The target was a DUF6894 domain-containing protein from Rhizobium, and the sequence used may represent just one domain of it.

Target sequence: MPRFYFNVVSDTGTVVDPDGSELATIEDARREAVQDARALMSQAILSGKDISARKIYICDEQGSLLLIVPFADTIRSAD

Its binding site combined strands, loops and neighbouring helices, and the binder was a nanobody of 118 residues.

Starting nanobody sequence: QVQLVESGGGLVRPGGSLRLSCAASGSISIFDEMGWYRQAPGKQRELVARISSGGRTNYADSVKGRFTISRDNAKNAVYLQMNSLKPEDTAVYYCNAVKAGIYSEAYWGQGTQVTVSS

Here is the predicted structure of the unmutated complex.
Amino acid sequence: MPRFYFNVVSDTGTVVDPDGSELATIEDARREAVQDARALMSQAILSGKDISARKIYICDEQGSLLLIVPFADTIRSAD
Amino acid sequence: QVQLVESGGGLVRPGGSLRLSCAASGSISIFDEMGWYRQAPGKQRELVARISSGGRTNYADSVKGRFTISRDNAKNAVYLQMNSLKPEDTAVYYCNAVKAGIYSEAYWGQGTQVTVSS
């Protein structure tokens, strides 16, 4: 199974995913990134922090950048 | 859809220079990251250089100090200035662009050959 790496990029730096995840498809990786972004934002909100400016860069084993998922794009206004 | 077309490849002697161009059929302002990858015969494709929409750059260790990536939104183009070329730089060079979003897309050019040989 392919391995995808989920690096969190912000204005101050990148939190590198050292291990990656084995997932069947790039669409599975996209879905995982959306869920990860929402989980991280949820935890940050509980601590009074807004991290919606961050992005997840999904890379393959060769370091090729496949997708960019902005945290802010994973949520939308309910009102 | 946006198409990426590479140019500027060719045959050059060791120590020489080449400038690769990647022309887009539409505005490149929509791309969060653009860059160059290369693939030599019998090897996997590897990152050479990336540049963000904000101008932040990222280079492979093997090319740092020799290669410079630049981005010109007005001309809808990305360039790779390659100096002090070595035989190990011989490869097909591909332009790449990634549009961010939950429906993020990656775009690839068809490639341009760079050959560094005596």
């Amino acid at each position: 199974m392919p391995r995808f790496y989920f690096n969190v990029v912000s204005d101050t730096g990148t939190v590198v995913d050292p291990d990656g995840s084995e997932l069947a498809t790039i669409e599975d990786a996209r879905r995982e990134a959306v869920q990860d972004a929402r989980a991280l934002m949820s935890q940050a909100i509980l601590s009074g922090k807004d991290i919606s400016a961050r992005k997840i860069y999904i890379c393959d084993e060769q370091g090729s950048l496949l997708l960019i998922v902005p945290f802010a794009d994973t949520i939308r206004s309910a009102d | 859809q946006v198409q990426l077309v590479e140019s500027g490849g060719g045959l050059v002697r060791p120590g020489g220079s080449l400038r690769l161009s990647c022309a887009a059929s539409g505005s490149i302002s929509i791309f969060d990251e653009m860059g160059w990858y290369r693939q030599a015969p019998g090897k996997q494709r590897e990152l050479v250089a990336r540049i963000s929409s904000g101008g932040r750059t990222n280079y492979a260790d093997s090319v740092k100090g020799r290669f410079t990536i630049s981005r010109d939104n007005a001309k809808n183009a990305v360039y790779l200035q390659m100096n002090s070329l070595k035989p190990e730089d011989t490869a097909v060079y591909y332009c790449n662009a990634v549009k961010a979003g939950i429906y993020s897309e990656a775009y690839w050019g068809q490639g341009t050959q760079v050959t560094v040989s005596s």

Residues are numbered sequentially along each chain, not by an antibody scheme. Every structure and every effect on binding described here was computed rather than measured.

In the starting complex, the nanobody's CDR3 loop lay along the target's Leu65 to Pro70 stretch and reached the helical residues Arg30 and Asp73. CDR1 met the target's Lys55 and Tyr57, while the framework rested against the target loop containing Gln62 and Ser64.

The first design, Glu105→Leu, brought no real change in predicted affinity from the starting nanobody. This CDR3 glutamate had only grazed the target's Leu67, and leucine found no lasting contact. The binder's Ser104 also lost its hydrogen bond to the backbone of the target's Ile68, apparently at little cost. The mutation was not kept.

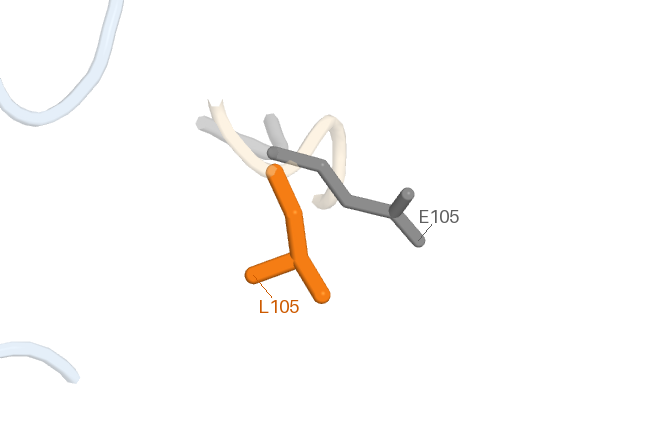
Glu105→Leu, with the old side chain in gray and the new in orange; target residues, blue in close-ups, were too distant to draw here. The close-ups each come from a single predicted structure, whose polar contacts are dashed; a bond that most other predictions lack is treated as absent in the text.

The predicted affinity of the Val98→Trp design, set against the starting nanobody, came out far behind. In CDR3, valine had nestled against the target's Leu65, Leu67 and Ile68. With tryptophan, the complex could not be modelled reliably, so its contacts were unknown. The large ring was probably too bulky for a hydrophobic spot that valine already filled.

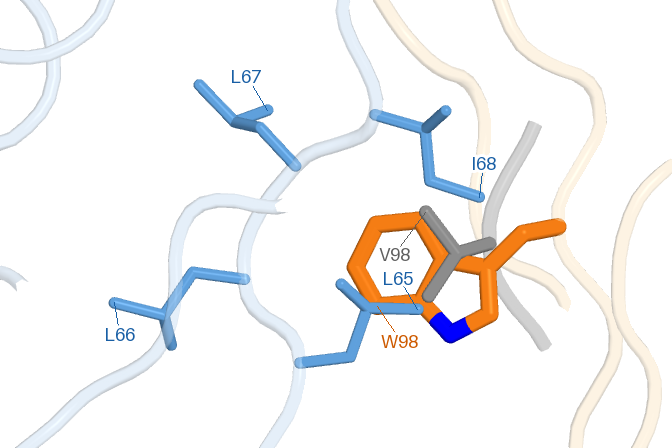
Val98→Trp beside the target's Leu65, Leu66, Leu67 and Ile68.

After Ala100→Glu, the binder was predicted to hold the target more loosely than the starting nanobody did. Glutamate preserved this CDR3 position's contacts with the target's Ile68 and Pro70 and added a salt bridge to its Lys55, while the binder's Ser104 lost its hydrogen bond. The salt bridge may not have repaid the cost of bringing a charge against hydrophobic side chains.

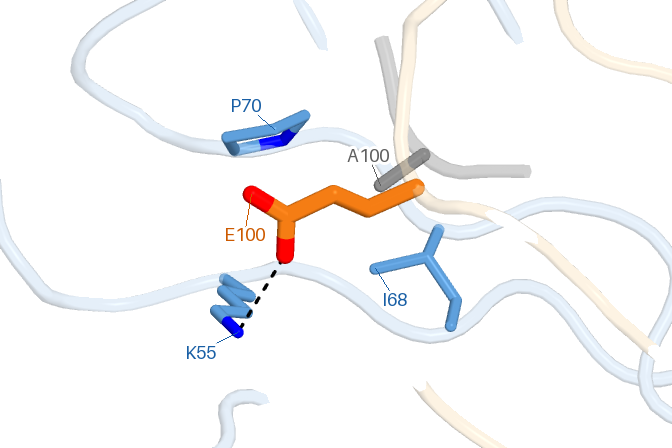
Ala100→Glu with the target's Lys55, Ile68 and Pro70.

For Ile102→Asn + Ala106→Ile, both in CDR3, the prediction was a steep decline in affinity from the starting nanobody. Ile102 had leaned on the target's Asp73 and made a backbone hydrogen bond to its Arg30, while Ala106 had brushed the target's Leu66. No trustworthy arrangement emerged for the variant. Lost hydrophobic surface at 102 or crowding at 106 could have been responsible.

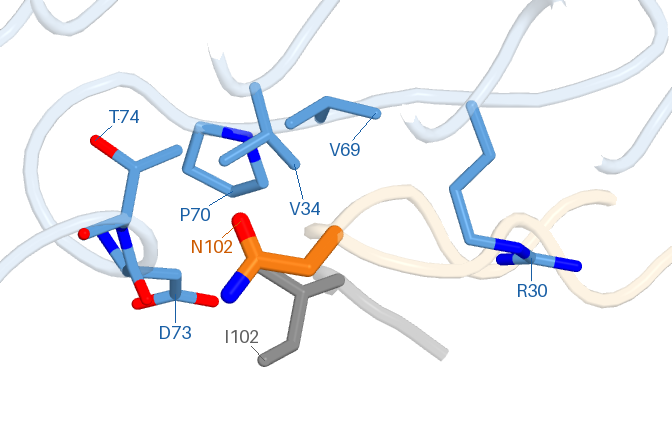
Ile102→Asn, with the variant laid onto the earlier design's pose, among the target's Arg30, Val34, Val69 and Asp73.

Set against the starting nanobody, the Ile102→Met design came out ahead in predicted affinity. Methionine kept the contact with the target's Asp73 and also settled against its Arg30 and Val69, although the backbone hydrogen bond to Arg30 and the hydrogen bond from the binder's Ser104 disappeared. A longer, unbranched hydrophobic chain probably reached better between the target's helices and strand. This became the best design so far.

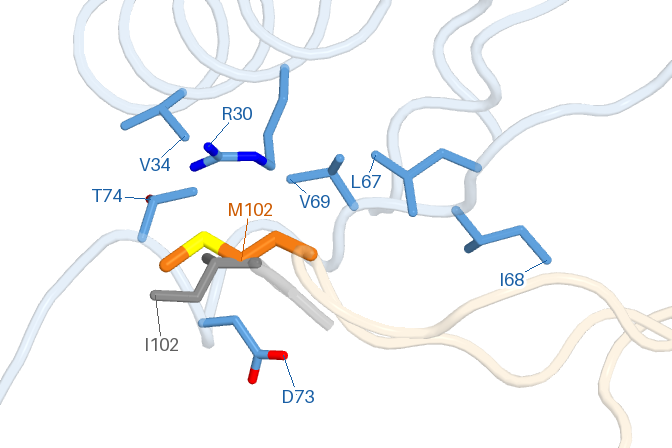
Ile102→Met among the target's Arg30, Val34, Val69, Asp73 and Thr74.

After Ala100→Asn + Gly101→Glu, the binder was expected to grip far more loosely than the best design so far. Both CDR3 residues had engaged the target's Ile68, alanine by packing and glycine through a hydrogen bond between backbones. The variant could not be placed with confidence. Larger polar side chains may have prevented this close approach, though neither mutation could be blamed individually.

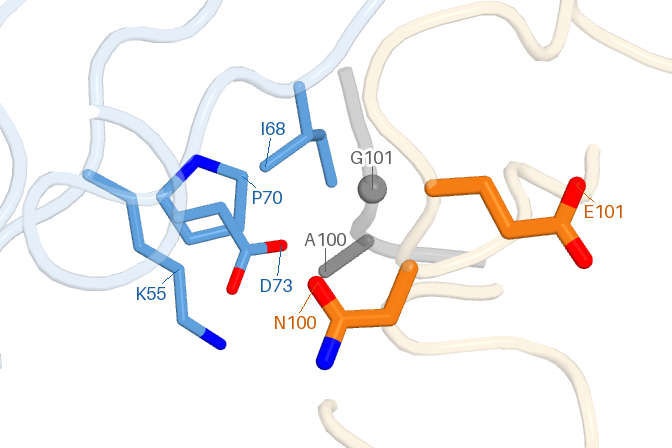
Ala100→Asn + Gly101→Glu near the target's Lys55, Ile68, Pro70 and Asp73.

Glu33→Asp, in CDR1, produced a large drop in predicted affinity from the best design so far. Aspartate still hydrogen-bonded to the target's Tyr57 and touched its Leu65, but no longer lay snugly against Tyr57 or Ile68. The binder's Asp32 and Arg50 also lost contacts, while its Arg56 and Ser104 gained some. Since the charge was unchanged, glutamate's extra carbon of reach seemed to matter.

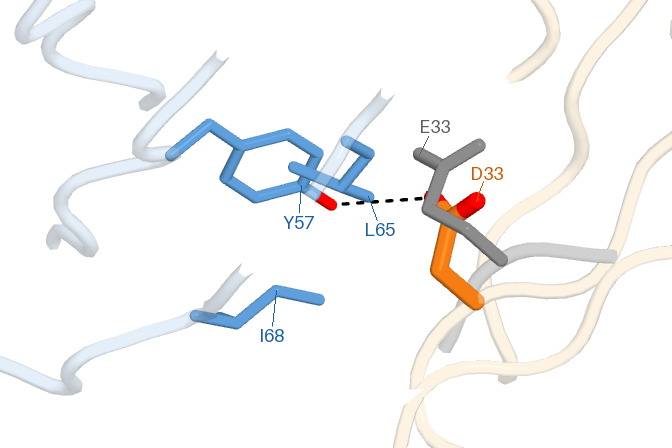
Glu33→Asp with the target's Tyr57, Leu65 and Ile68.

The computed affinity of the Gly101→Thr + Glu105→Tyr design came out ahead of the best design so far. Where glutamate had made no stable contact, tyrosine lay against the target's Ile26 and Leu67 and hydrogen-bonded to its Glu27 and Arg30. A ring tipped with a hydroxyl plausibly suited this partly greasy, partly charged patch. Threonine gave up glycine's backbone hydrogen bond and touched the target only lightly. Elsewhere, the binder's Arg50 and Ala100 lost contacts, while its framework Arg45 gained a salt bridge to the target's Asp60 and a hydrogen bond to its Ser64. The gain belonged to the pair, and both mutations were carried forward.

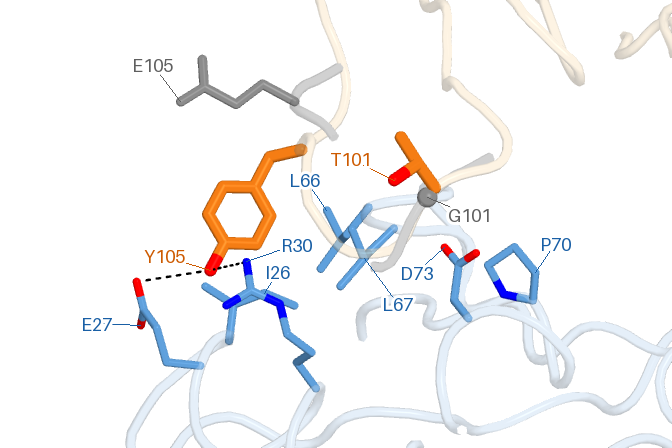
Gly101→Thr + Glu105→Tyr with the target's Ile26, Glu27, Arg30, Leu67 and Asp73.

After Thr101→Ile + Tyr105→Phe, the modelled hold on the target was far weaker than that of the best design so far. Each mutation removed a hydroxyl, and phenylalanine could not supply tyrosine's side-chain hydrogen bonds to the target's Glu27 and Arg30. With two changes and no dependable structure, the cause remained open.

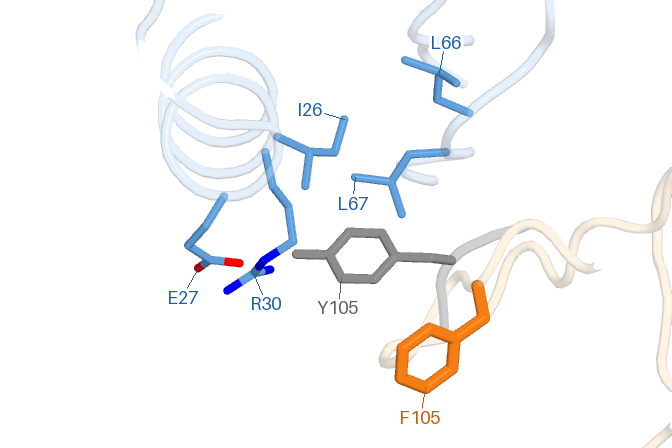
Tyr105→Phe facing the target's Ile26, Glu27, Arg30 and Leu67.

For Lys99→Ala + Tyr105→Asn, predicted affinity fell far below that of the best design so far. In CDR3, position 99 skimmed the target's Ile68 with either side chain. Asparagine at 105 kept a hydrogen bond to the target's Arg30 but lost touch with its Ile26, Glu27 and Leu67. The contacts pointed toward the missing ring, although a contribution from position 99 could not be excluded.

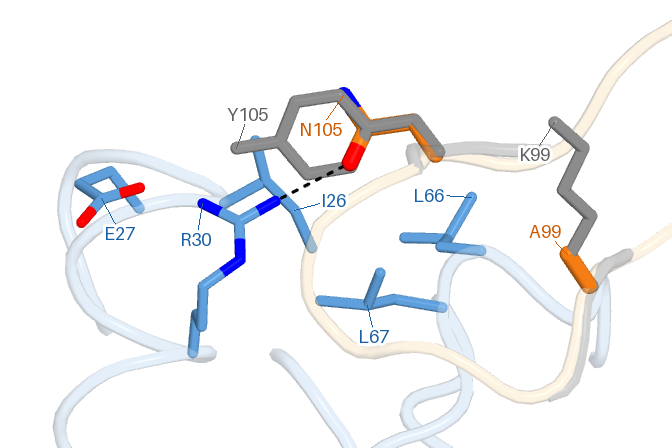
Lys99→Ala + Tyr105→Asn with the target's Ile26, Glu27, Arg30 and Leu67.

The Asp32→Glu + Ser104→Thr design, compared with the best design so far, came out ahead in predicted affinity. In CDR1, position 32 exchanged a salt bridge with the target's Lys55 for contact with its Ile68, perhaps because the longer side chain offered more nonpolar surface. At 104, threonine only grazed the target's Leu67, as serine had. Both mutations were kept.

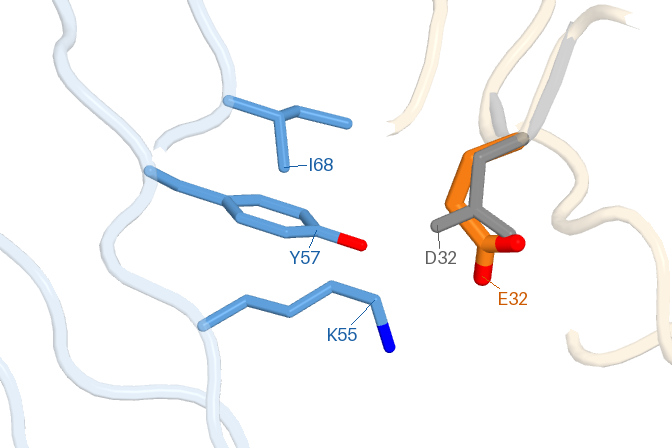
Asp32→Glu beside the target's Lys55, Tyr57 and Ile68.

After Tyr105→Arg, the binder was predicted to hold on less tightly than the best design so far. Arginine still touched the target's Ile26 and formed a salt bridge with its Glu27, but lost tyrosine's contact with the target's Leu67 and the hydrogen bond to its Arg30. Matching one charge seemed a poor substitute for fitting the whole patch.

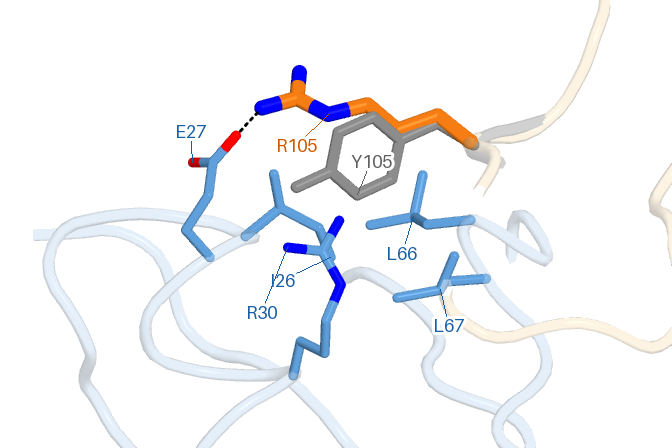
Tyr105→Arg near the target's Ile26, Glu27, Arg30 and Leu67.

Arg56→Gly + Lys99→Phe led to a sharp decline in computed affinity from the best design so far. The binder's Arg56, in CDR2, had lightly touched the target's Asp11, and its Lys99 had brushed the target's Ile68. Neither replacement made a persistent contact. Such small losses did not explain so large an effect.

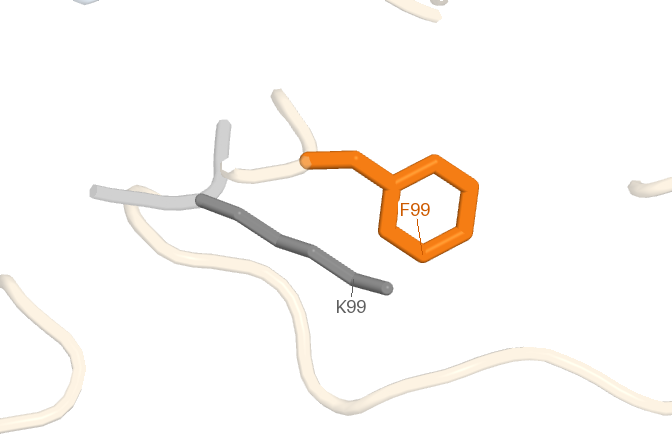
Lys99→Phe, with no target residue near enough to draw.

The predicted affinity of the Thr104→Ser design came out even with the best design so far, which was retained. Either side chain made only glancing contact with the target's Leu67. Because this reversal left Glu32 in place, it suggested that Asp32→Glu had supplied the gain when those two positions changed together.

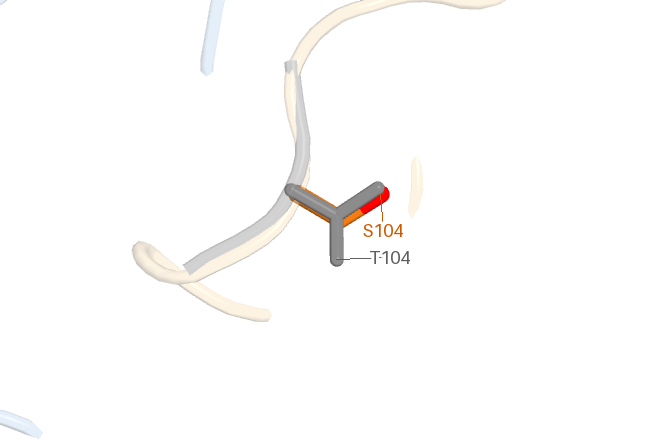
Thr104→Ser, with no target residue within drawing distance.

After Arg56→Gly alone, the binder was expected to hold on about as tightly as the best design so far, and the mutation was not adopted. The faint contact with the target's Asp11 vanished without evident cost. This implicated Lys99→Phe in the earlier decline, possibly through an effect on the shape of CDR3.

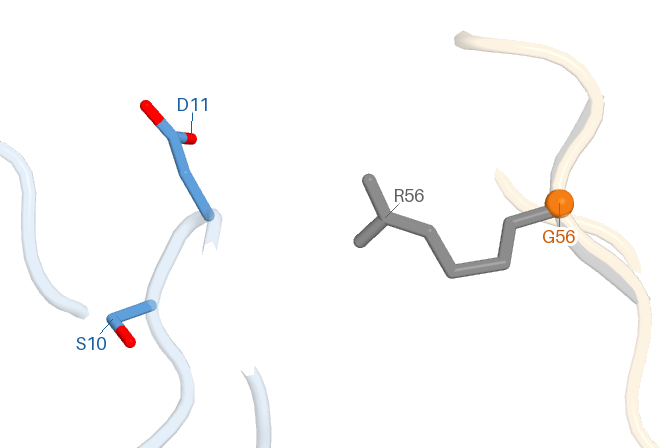
Arg56→Gly beside the target's Ser10 and Asp11.

For Tyr103→Arg + Tyr105→Arg, the prediction was a large loss of affinity relative to the best design so far. In CDR3, position 103 lost its slight contact with the target's Asp73, and position 105 was left with only a salt bridge to the target's Glu27. The binder's Met102 also parted from the target's Val34. The decline exceeded that of Tyr105→Arg alone, hinting that Tyr103 supported the loop or that another positive charge was unwelcome.

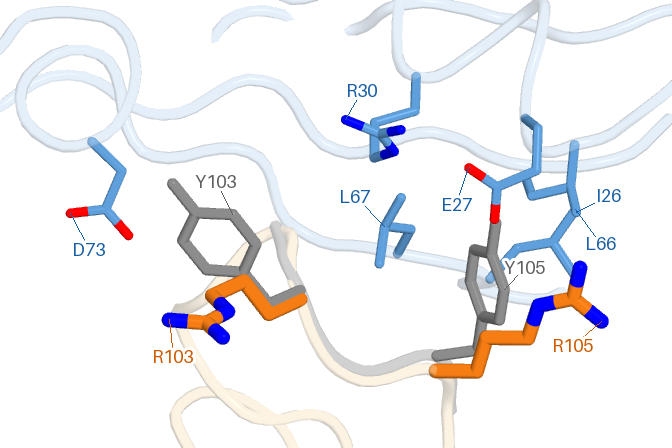
Tyr103→Arg + Tyr105→Arg with the target's Ile26, Glu27, Arg30 and Asp73.

In modelled affinity, the Glu33→Asp + Tyr105→Ser design finished far behind the best design so far. Aspartate this time preserved the contacts with the target's Tyr57 and Leu65. Serine lost tyrosine's interactions and merely skimmed the target's Leu66 and Leu67. The visible damage was at 105, but Glu33→Asp had already been costly alone, so both may have contributed.

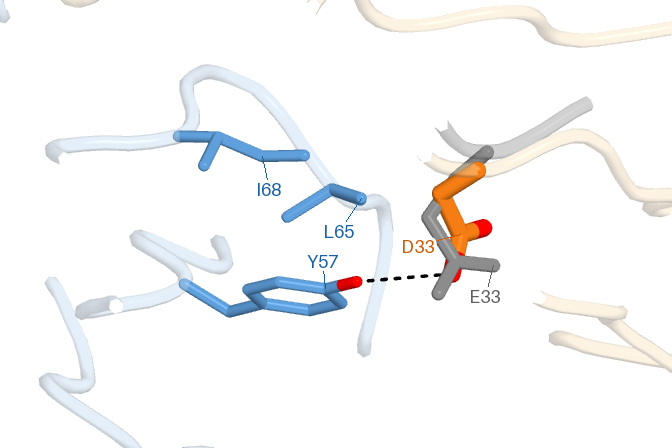
Glu33→Asp facing the target's Tyr57, Leu65 and Ile68.

After Thr101→Ile, the predicted grip was far looser than that of the best design so far. In that design, threonine hydrogen-bonded to the target's Asp73, whereas isoleucine only brushed this residue and the target's Ile68. The binder's Tyr103 gained contact with the target's Arg30, but its Met102 lost backbone hydrogen bonds to the target's Arg30 and Ile68, along with contact with Val34. Threonine's hydroxyl probably helped seat the loop. This mutation could also account for the result of Thr101→Ile + Tyr105→Phe, leaving phenylalanine's own effect unknown.

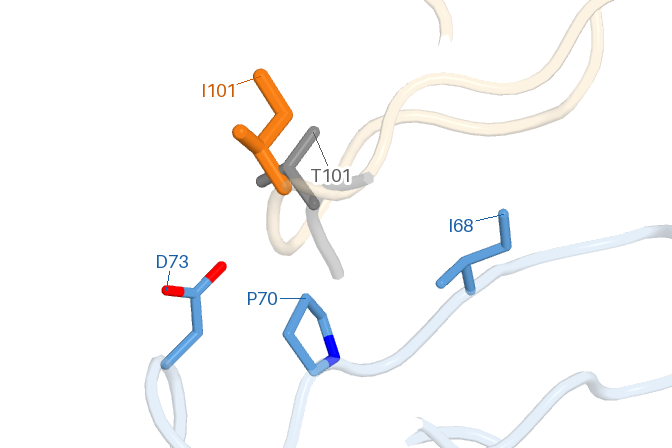
Thr101→Ile near the target's Ile68, Pro70 and Asp73.

Arg56→Gly + Thr104→Ser left predicted affinity about level with the best design so far and was not carried forward. Position 56 lost its faint contact with the target's Asp11, and position 104 still grazed the target's Leu67, just as when each was changed separately.

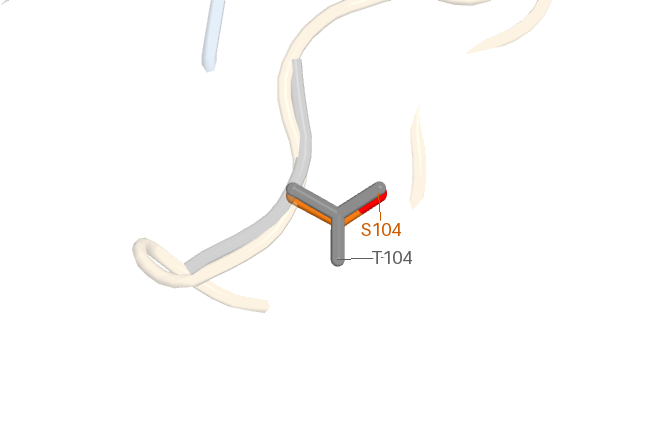
Thr104→Ser, with no target residue close enough to appear.

The best design overall therefore carried Asp32→Glu + Gly101→Thr + Ile102→Met + Ser104→Thr + Glu105→Tyr. It was predicted to bind far better than the starting nanobody, and its interface was modelled with confidence.

Final nanobody sequence: QVQLVESGGGLVRPGGSLRLSCAASGSISIFEEMGWYRQAPGKQRELVARISSGGRTNYADSVKGRFTISRDNAKNAVYLQMNSLKPEDTAVYYCNAVKATMYTYAYWGQGTQVTVSS

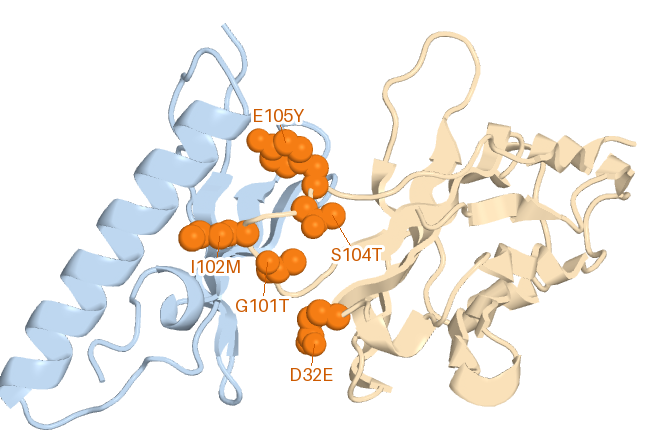
The whole final complex, with the target in pale blue, the binder in pale orange and the side chains that differ from the start as orange spheres.

Taken together, the predictions favored a binder whose CDR3 followed the target's hydrophobic strand and reached onto the helices. The binder's Met102 and Ala106 paired their backbones with the target's Ile68 and Leu66, respectively, and a compact valine at 98 covered the target's Leu65, Leu67 and Ile68. Position 102 did best with a flexible hydrophobic chain, methionine, among the target's Arg30, Val34, Val69, Asp73 and Thr74. A small hydrogen-bonding threonine at 101, facing the target's Asp73, worked alongside a polar aromatic tyrosine at 105, spanning the target's Ile26, Arg30 and Leu67. In CDR1, glutamate was preferred to aspartate at 33 and apparently at 32. The framework's Tyr37, Gln44, Arg45 and Trp108 held the target's Asp60 to Leu65 loop but were never varied, while binder positions 56 and 104 tolerated the changes tried.

The predictions argued against great bulk at binder position 98, glutamate at 100, isoleucine at 101 and arginine at 105. Less directly, they disfavored phenylalanine at 99, arginine at 103 and small polar residues at 105. New salt bridges at 100 and 105 both accompanied weaker predicted binding, suggesting that this surface rewarded close packing and well-placed hydrogen bonds more than added charge.